Target, vitellogenin-1 (vit-1) from Caenorhabditis elegans: SVCKVQKNQIRTFDDVLYNTPLTTCYSLIAKDCSEEPTFAVLSKKTEKNSEEMIIKVIRGEQEIVAQLQNEEIRVKVDGKKILSEDYSAHQIERLGESDIVIELPEGEVRFDGYTIKTQLPSYSRKNQLCGLCGNNDDESTNEFYTSDNTETKDIEEFHRSYLLKNEECE

Starting antibody Fv: VH: EVQLVQSGAEVKKPGSSVKVSCKASGGTFSNYAISWVRQAPGQGLEWMGVIVPIFGTANYAQKFQGRVTITADESTSTAYMELSSLRSEDTAVYYCARGKYRGSYFDYWGQGTLVTVSS VL: NFMLTQPHSVSESPGKTVTISCTRSSGSIASYYVQWYQQRPGSAPTTVIYEDNQRPSGVPDRFSGSIDSSSNSASLTISGLKTEDEADYYCQSYDSSTHWVVFGGGTKLTVL

The target site spans strands and loops, mixing hydrophobic residues (Phe39, Leu42, Ile58, Leu164) with charged ones (Lys56, Glu63, Asp78, Lys80). Residues labelled heavy or light belong to the antibody, and numbering is sequential along each chain. All structures and binding effects here are computed, and none has been tested experimentally.

## Mutant 1

Q: The starting antibody has no reliable pose, so its contacts are unknown. What do heavy Val52→Ile and Ile54→Phe, two enlargements in CDR-H2, accomplish?

A: Predicted binding stays just as poor. Extra hydrophobic bulk does not settle the pose, and the start remains the baseline.

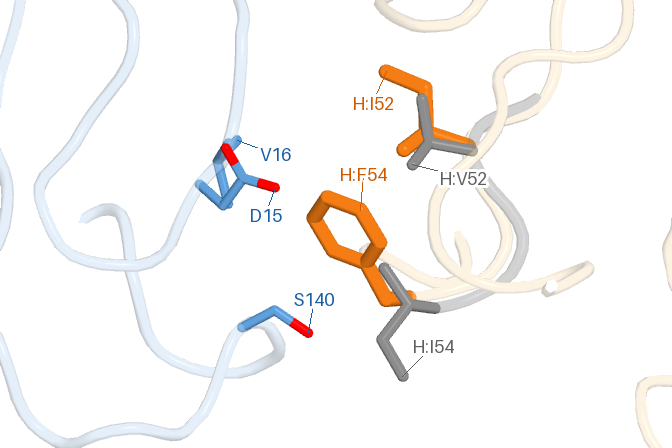
Heavy Val52→Ile and Ile54→Phe, old binder overlaid on the new pose, with old side chains gray, new ones orange and target Asp15, Val16 and Ser140 blue. Only one of the repeated predictions is pictured each time, with dashes for its possible hydrogen bonds; the text follows the consensus of the predictions, so the two can differ.

## Mutant 2

Q: What if heavy Val52→Ile is paired with heavy Ser104→Tyr, adding an aromatic ring to CDR-H3?

A: Again, predicted binding is unchanged. No dependable pose emerges, and neither mutation is kept.

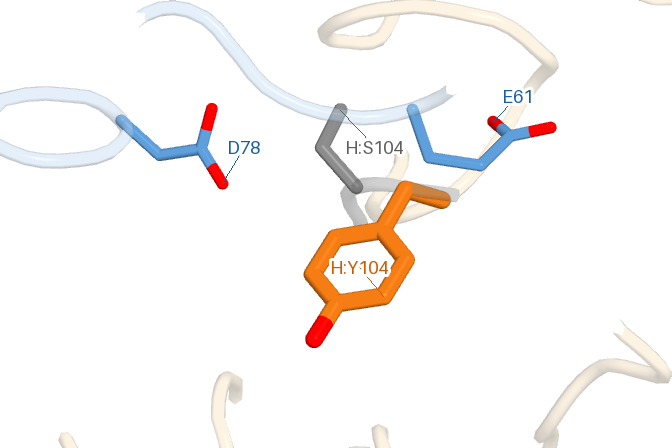
Heavy Ser104→Tyr with target Glu61 and Asp78, old binder overlaid on the new pose.

## Mutant 3

Q: How does heavy Val52→Ile fare alongside heavy Asn31→Asp in CDR-H1 and light Tyr32→Asn in CDR-L1?

A: This set is predicted to strengthen binding greatly and becomes the baseline. Heavy Asp31 hydrogen-bonds through its backbone to target Lys56 and rests against Leu164. Heavy Ile52 meets target Ile58 and Glu63, while light Asn32 grazes target Lys80.

Heavy Ile52 did not rescue the earlier mutants, so the other two mutations probably matter. An acid may complement target Lys56, and removing the light-chain tyrosine may relieve crowding.

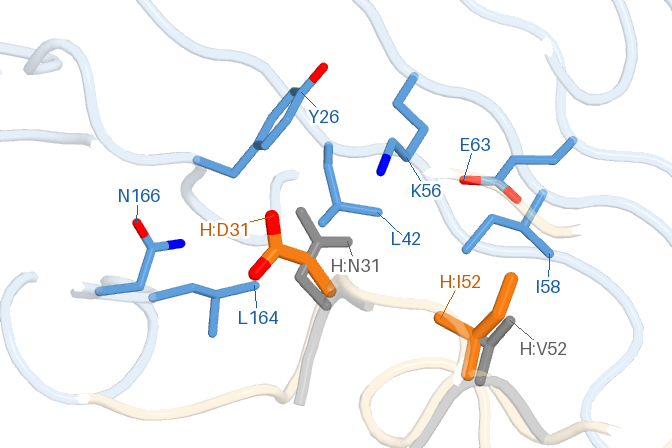
Heavy Asn31→Asp and Val52→Ile with target Lys56, Ile58, Glu63 and Leu164.

## Mutant 4

Q: Heavy Asp31→Asn and light Asn32→Tyr restore the original residues beside target Lys56 and Lys80. What happens when they accompany heavy Ala33→Gly, at a CDR-H1 position without stable contacts?

A: Binding is predicted to weaken sharply, and the pose becomes uncertain. The reversions are the likely cause, though glycine could also loosen the loop.

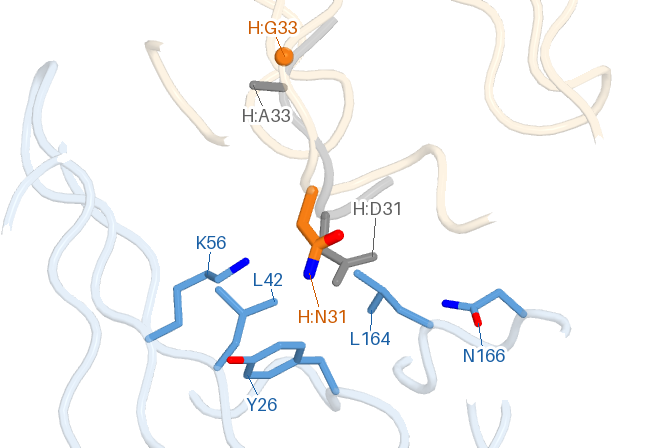
Heavy Asp31→Asn and Ala33→Gly with target Tyr26, Lys56 and Leu164.

## Mutant 5

Q: In the baseline, heavy Thr57 of CDR-H2 brushes target Pro37. What follows from heavy Thr57→Arg with heavy Asp31→Asn and light Asn32→Tyr?

A: The trio is predicted to weaken binding greatly, leaving no trustworthy pose. The repeated reversions obscure any effect of arginine itself.

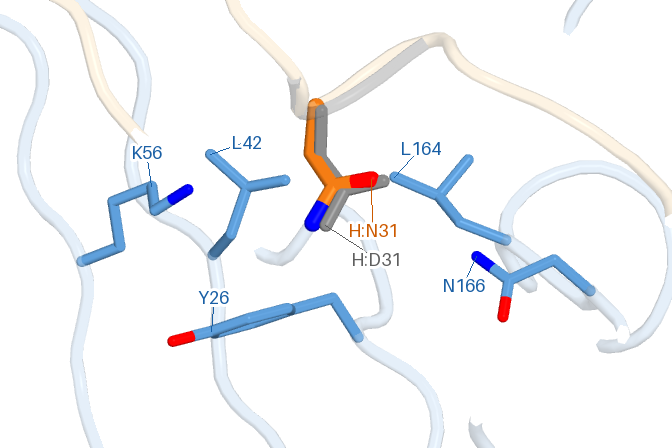
Heavy Asp31→Asn with target Leu42, Lys56 and Leu164.

## Mutant 6

Q: And heavy Thr57→Lys, again with heavy Asp31→Asn and light Asn32→Tyr?

A: Predicted binding is far weaker here too, with no settled pose, so mutant 3 remains the baseline. Three different companion mutations give the same result, which points toward the shared reversions.

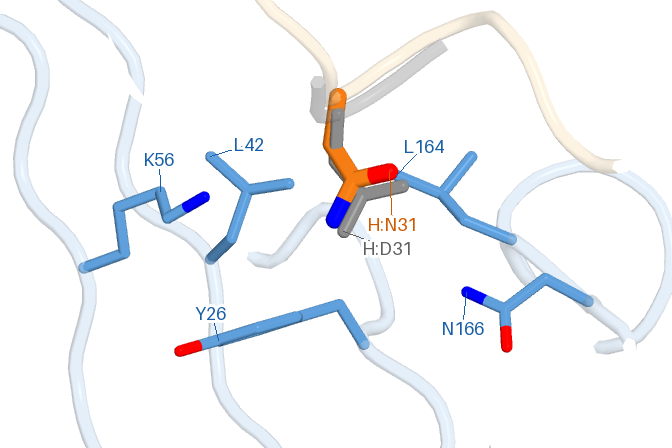
Heavy Asp31→Asn with target Lys56, Leu164 and Asn166.

## Mutant 7

Q: Heavy Lys100 in CDR-H3 only skims target Lys56 and Glu63. What do heavy Lys100→Arg and Asp31→Asn do when light Asn32 stays?

A: They are predicted to weaken binding severely and are dropped. The pose is again unreliable. Asparagine resembles aspartate in size but lacks its charge, suggesting that the acid matters, although the bulkier arginine could share the blame.

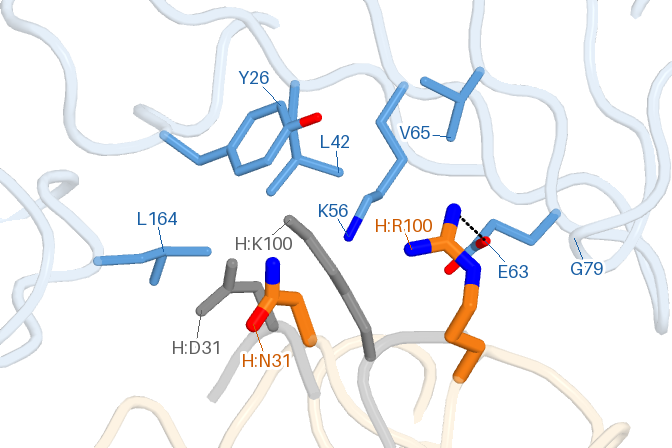
Heavy Asp31→Asn and Lys100→Arg with target Lys56, Glu63 and Leu164.

## Mutant 8

Q: Heavy Thr28 in CDR-H1 hydrogen-bonds to the backbone of target Lys165. What does heavy Thr28→Ile bring, together with heavy Val50→Ala in CDR-H2 and Gly99→Ser, Tyr105→Ala and Tyr108→Ile in CDR-H3? Of those four, only Tyr108 reaches the target, grazing Glu167.

A: The five are predicted to strengthen binding, and all enter the baseline. Heavy Ile28 lies against target Asn166, while the other four make no lasting contact.

Heavy Val2 and Tyr32 lose contacts with the target's Asn166–Glu168 stretch, but heavy Ile54, Phe55 and Arg102 gain packing against target Leu42, Gly60 and Glu63, respectively. The antibody may sit better overall, though no single mutation can be credited.

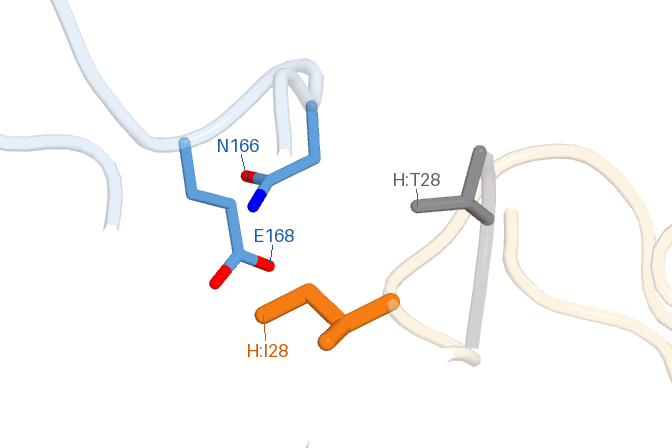
Heavy Thr28→Ile with target Asn166 and Glu168, old binder overlaid on the new pose.

## Mutant 9

Q: Heavy Phe55 in CDR-H2 nestles among target Pro37, Thr38, Phe39, Ile58 and Gly60, its backbone hydrogen-bonded to target Lys31. Light Ser31 in CDR-L1 brushes target Lys80. How do heavy Phe55→Trp and light Ser31→Asp fare?

A: The pair is predicted to weaken binding, so the baseline stands. Tryptophan adds target Ala40 but loses the Lys31 bond. Light Asp31 gains a backbone hydrogen bond to target Lys80, and heavy Arg102 a salt bridge to target Glu61.

However, heavy Ile52 and Ile54 lose their packing against target Ile58 and Leu42. The larger ring may displace its own loop.

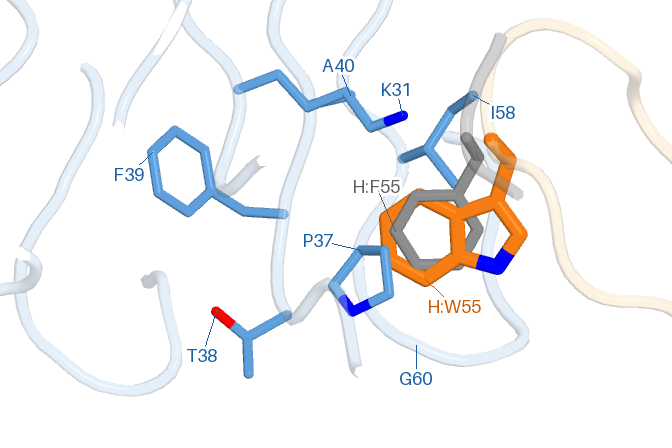
Heavy Phe55→Trp with target Lys31, Pro37, Phe39, Ala40 and Ile58.

## Mutant 10

Q: Heavy Arg102 in CDR-H3 lies against target Glu61, Glu63 and Asp78, hydrogen-bonding with the first two. What comes of heavy Arg102→Asn plus light Asn32→Tyr, beside target Lys80?

A: A large weakening of binding is predicted, with no dependable pose, and both are discarded. Short, neutral asparagine probably suits this acidic patch poorly, but light Tyr32 also appears in several earlier poor designs.

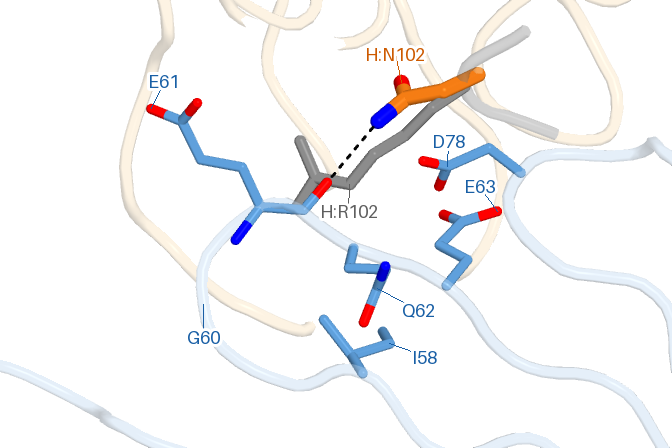
Heavy Arg102→Asn with target Glu61, Glu63 and Asp78.

## Mutant 11

Q: Heavy Ile28 contacts target Asn166, and light Asn32 just reaches target Lys80. What about heavy Ile28→Pro with light Asn32→His?

A: Together they are predicted to strengthen binding, and both join the baseline. Proline contacts target Asn166 and Glu168, while neighboring heavy Gly27 gains a backbone hydrogen bond to target Glu167. Histidine packs against target Lys80 and hydrogen-bonds to the backbone of Asp78.

Proline may steady CDR-H1, and histidine may fill space that asparagine leaves open and tyrosine overfills.

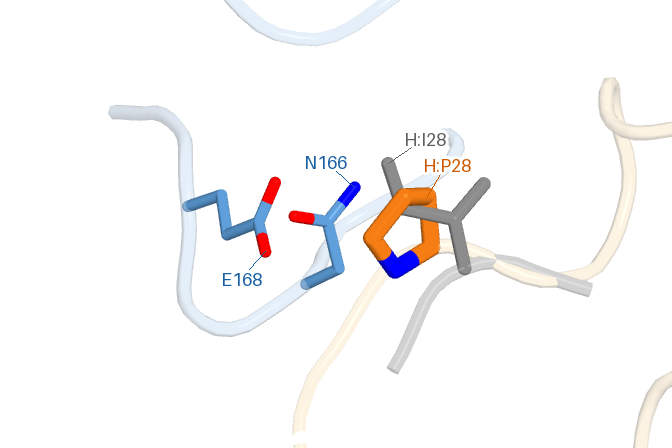
Heavy Ile28→Pro with target Asn166 and Glu168.

## Mutant 12

Q: Heavy Ile52 touches target Ile58, heavy Ala58 in CDR-H2 has no stable partner, and light His32 engages target Asp78 and Lys80. What is the effect of heavy Ile52→Met, heavy Ala58→Pro and light His32→Asn?

A: Binding is predicted to weaken, leaving the baseline unchanged. Methionine reaches target Ile58 and Glu63, and proline makes no steady contact. Asparagine loses the bond to target Asp78 and only grazes Lys80. That loss plausibly explains the result, though the heavy mutations may contribute.

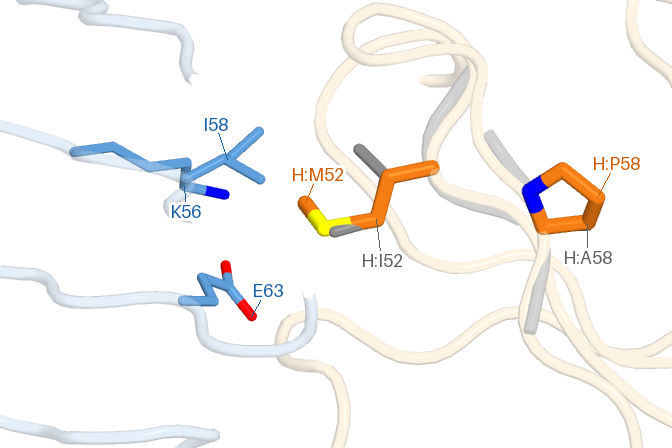
Heavy Ile52→Met and Ala58→Pro with target Lys56, Ile58 and Glu63.

## Mutant 13

Q: Heavy Pro28 contacts target Asn166 and Glu168, heavy Thr57 skims target Pro37, and light Tyr94 in CDR-L3 packs and hydrogen-bonds with target Asp78. What happens with heavy Pro28→Thr, heavy Thr57→Phe and light Tyr94→Ala?

A: This combination is predicted to weaken binding greatly and is not kept. Threonine shifts to target Leu164 and Lys165, and heavy Gly27 loses its bond to target Glu167. Neither phenylalanine nor alanine holds a target contact. Losing tyrosine's ring and hydroxyl probably compounds the CDR-H1 rearrangement.

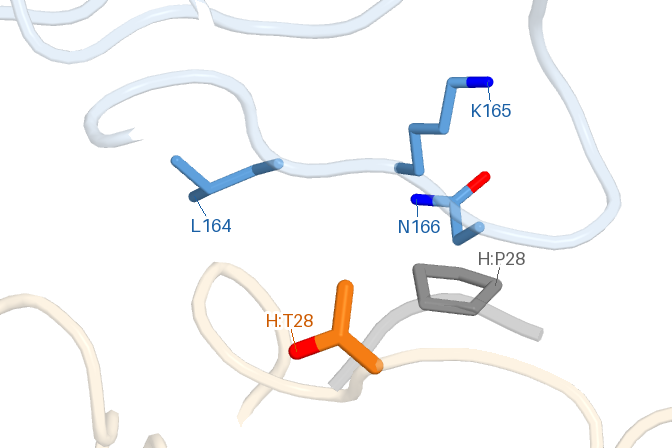
Heavy Pro28→Thr with target Leu164, Lys165 and Asn166, old binder overlaid on the new pose.

## Mutant 14

Q: Heavy Phe55 occupies the patch around target Phe39, and light Tyr33 in CDR-L1 leans on target Lys80. What do heavy Phe55→Glu and light Tyr33→Glu do?

A: They are predicted to weaken binding sharply. Heavy Glu55 retains only target Phe39 and Ile58, and light Glu33 forms no stable contact, even with target Lys80. Lost aromatic packing and a charge on a hydrophobic patch likely outweigh a new salt bridge between heavy Glu74 and target Lys31.

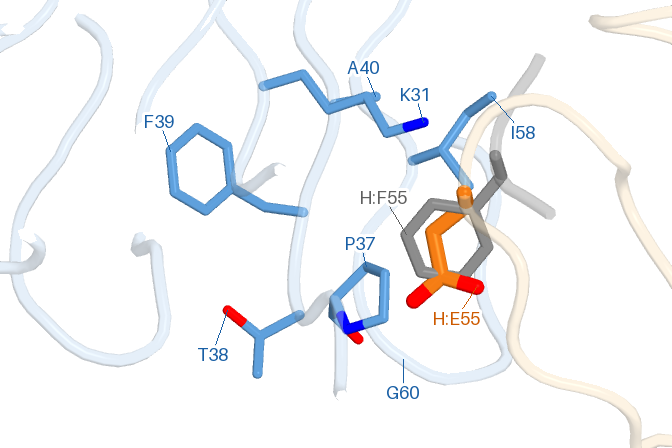
Heavy Phe55→Glu with target Lys31, Pro37, Phe39 and Ile58.

## What the predictions favor

Mutant 11 is the best overall, with far stronger predicted binding than the start. It carries heavy Thr28→Pro, Asn31→Asp, Val50→Ala, Val52→Ile, Gly99→Ser, Tyr105→Ala and Tyr108→Ile, plus light Tyr32→His.

Final sequence: VH: EVQLVQSGAEVKKPGSSVKVSCKASGGPFSDYAISWVRQAPGQGLEWMGAIIPIFGTANYAQKFQGRVTITADESTSTAYMELSSLRSEDTAVYYCARSKYRGSAFDIWGQGTLVTVSS VL: NFMLTQPHSVSESPGKTVTISCTRSSGSIASHYVQWYQQRPGSAPTTVIYEDNQRPSGVPDRFSGSIDSSSNSASLTISGLKTEDEADYYCQSYDSSTHWVVFGGGTKLTVL

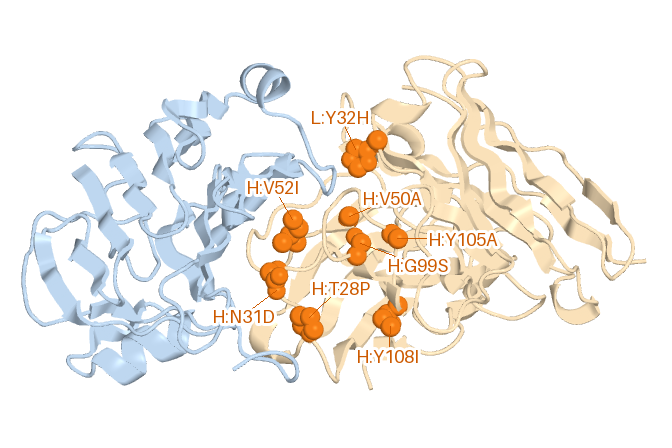
The final complex, with the target pale blue, the binder pale orange and side chains that differ from the start as orange spheres.

Since mutations come in groups, preferences at single positions are inferences. In the heavy chain, the predictions favor proline at 28 and an acid at 31, where aspartate forms a salt bridge with target Lys56. Hydrophobic heavy Ile52, Ile54 and Phe55 cover the surface around target Phe39, Leu42 and Ile58. Heavy Tyr101 lies over target Val65 and Lys76, and long, positive heavy Arg102 meets the acidic patch.

In the light chain, they favor histidine at 32 and tyrosines at 33 and 94 around target Asp78 and Lys80. They disfavor designs that neutralize heavy 31, enlarge or charge heavy 55, shorten heavy 102, put tyrosine at light 32, or strip the rings from light 33 and 94.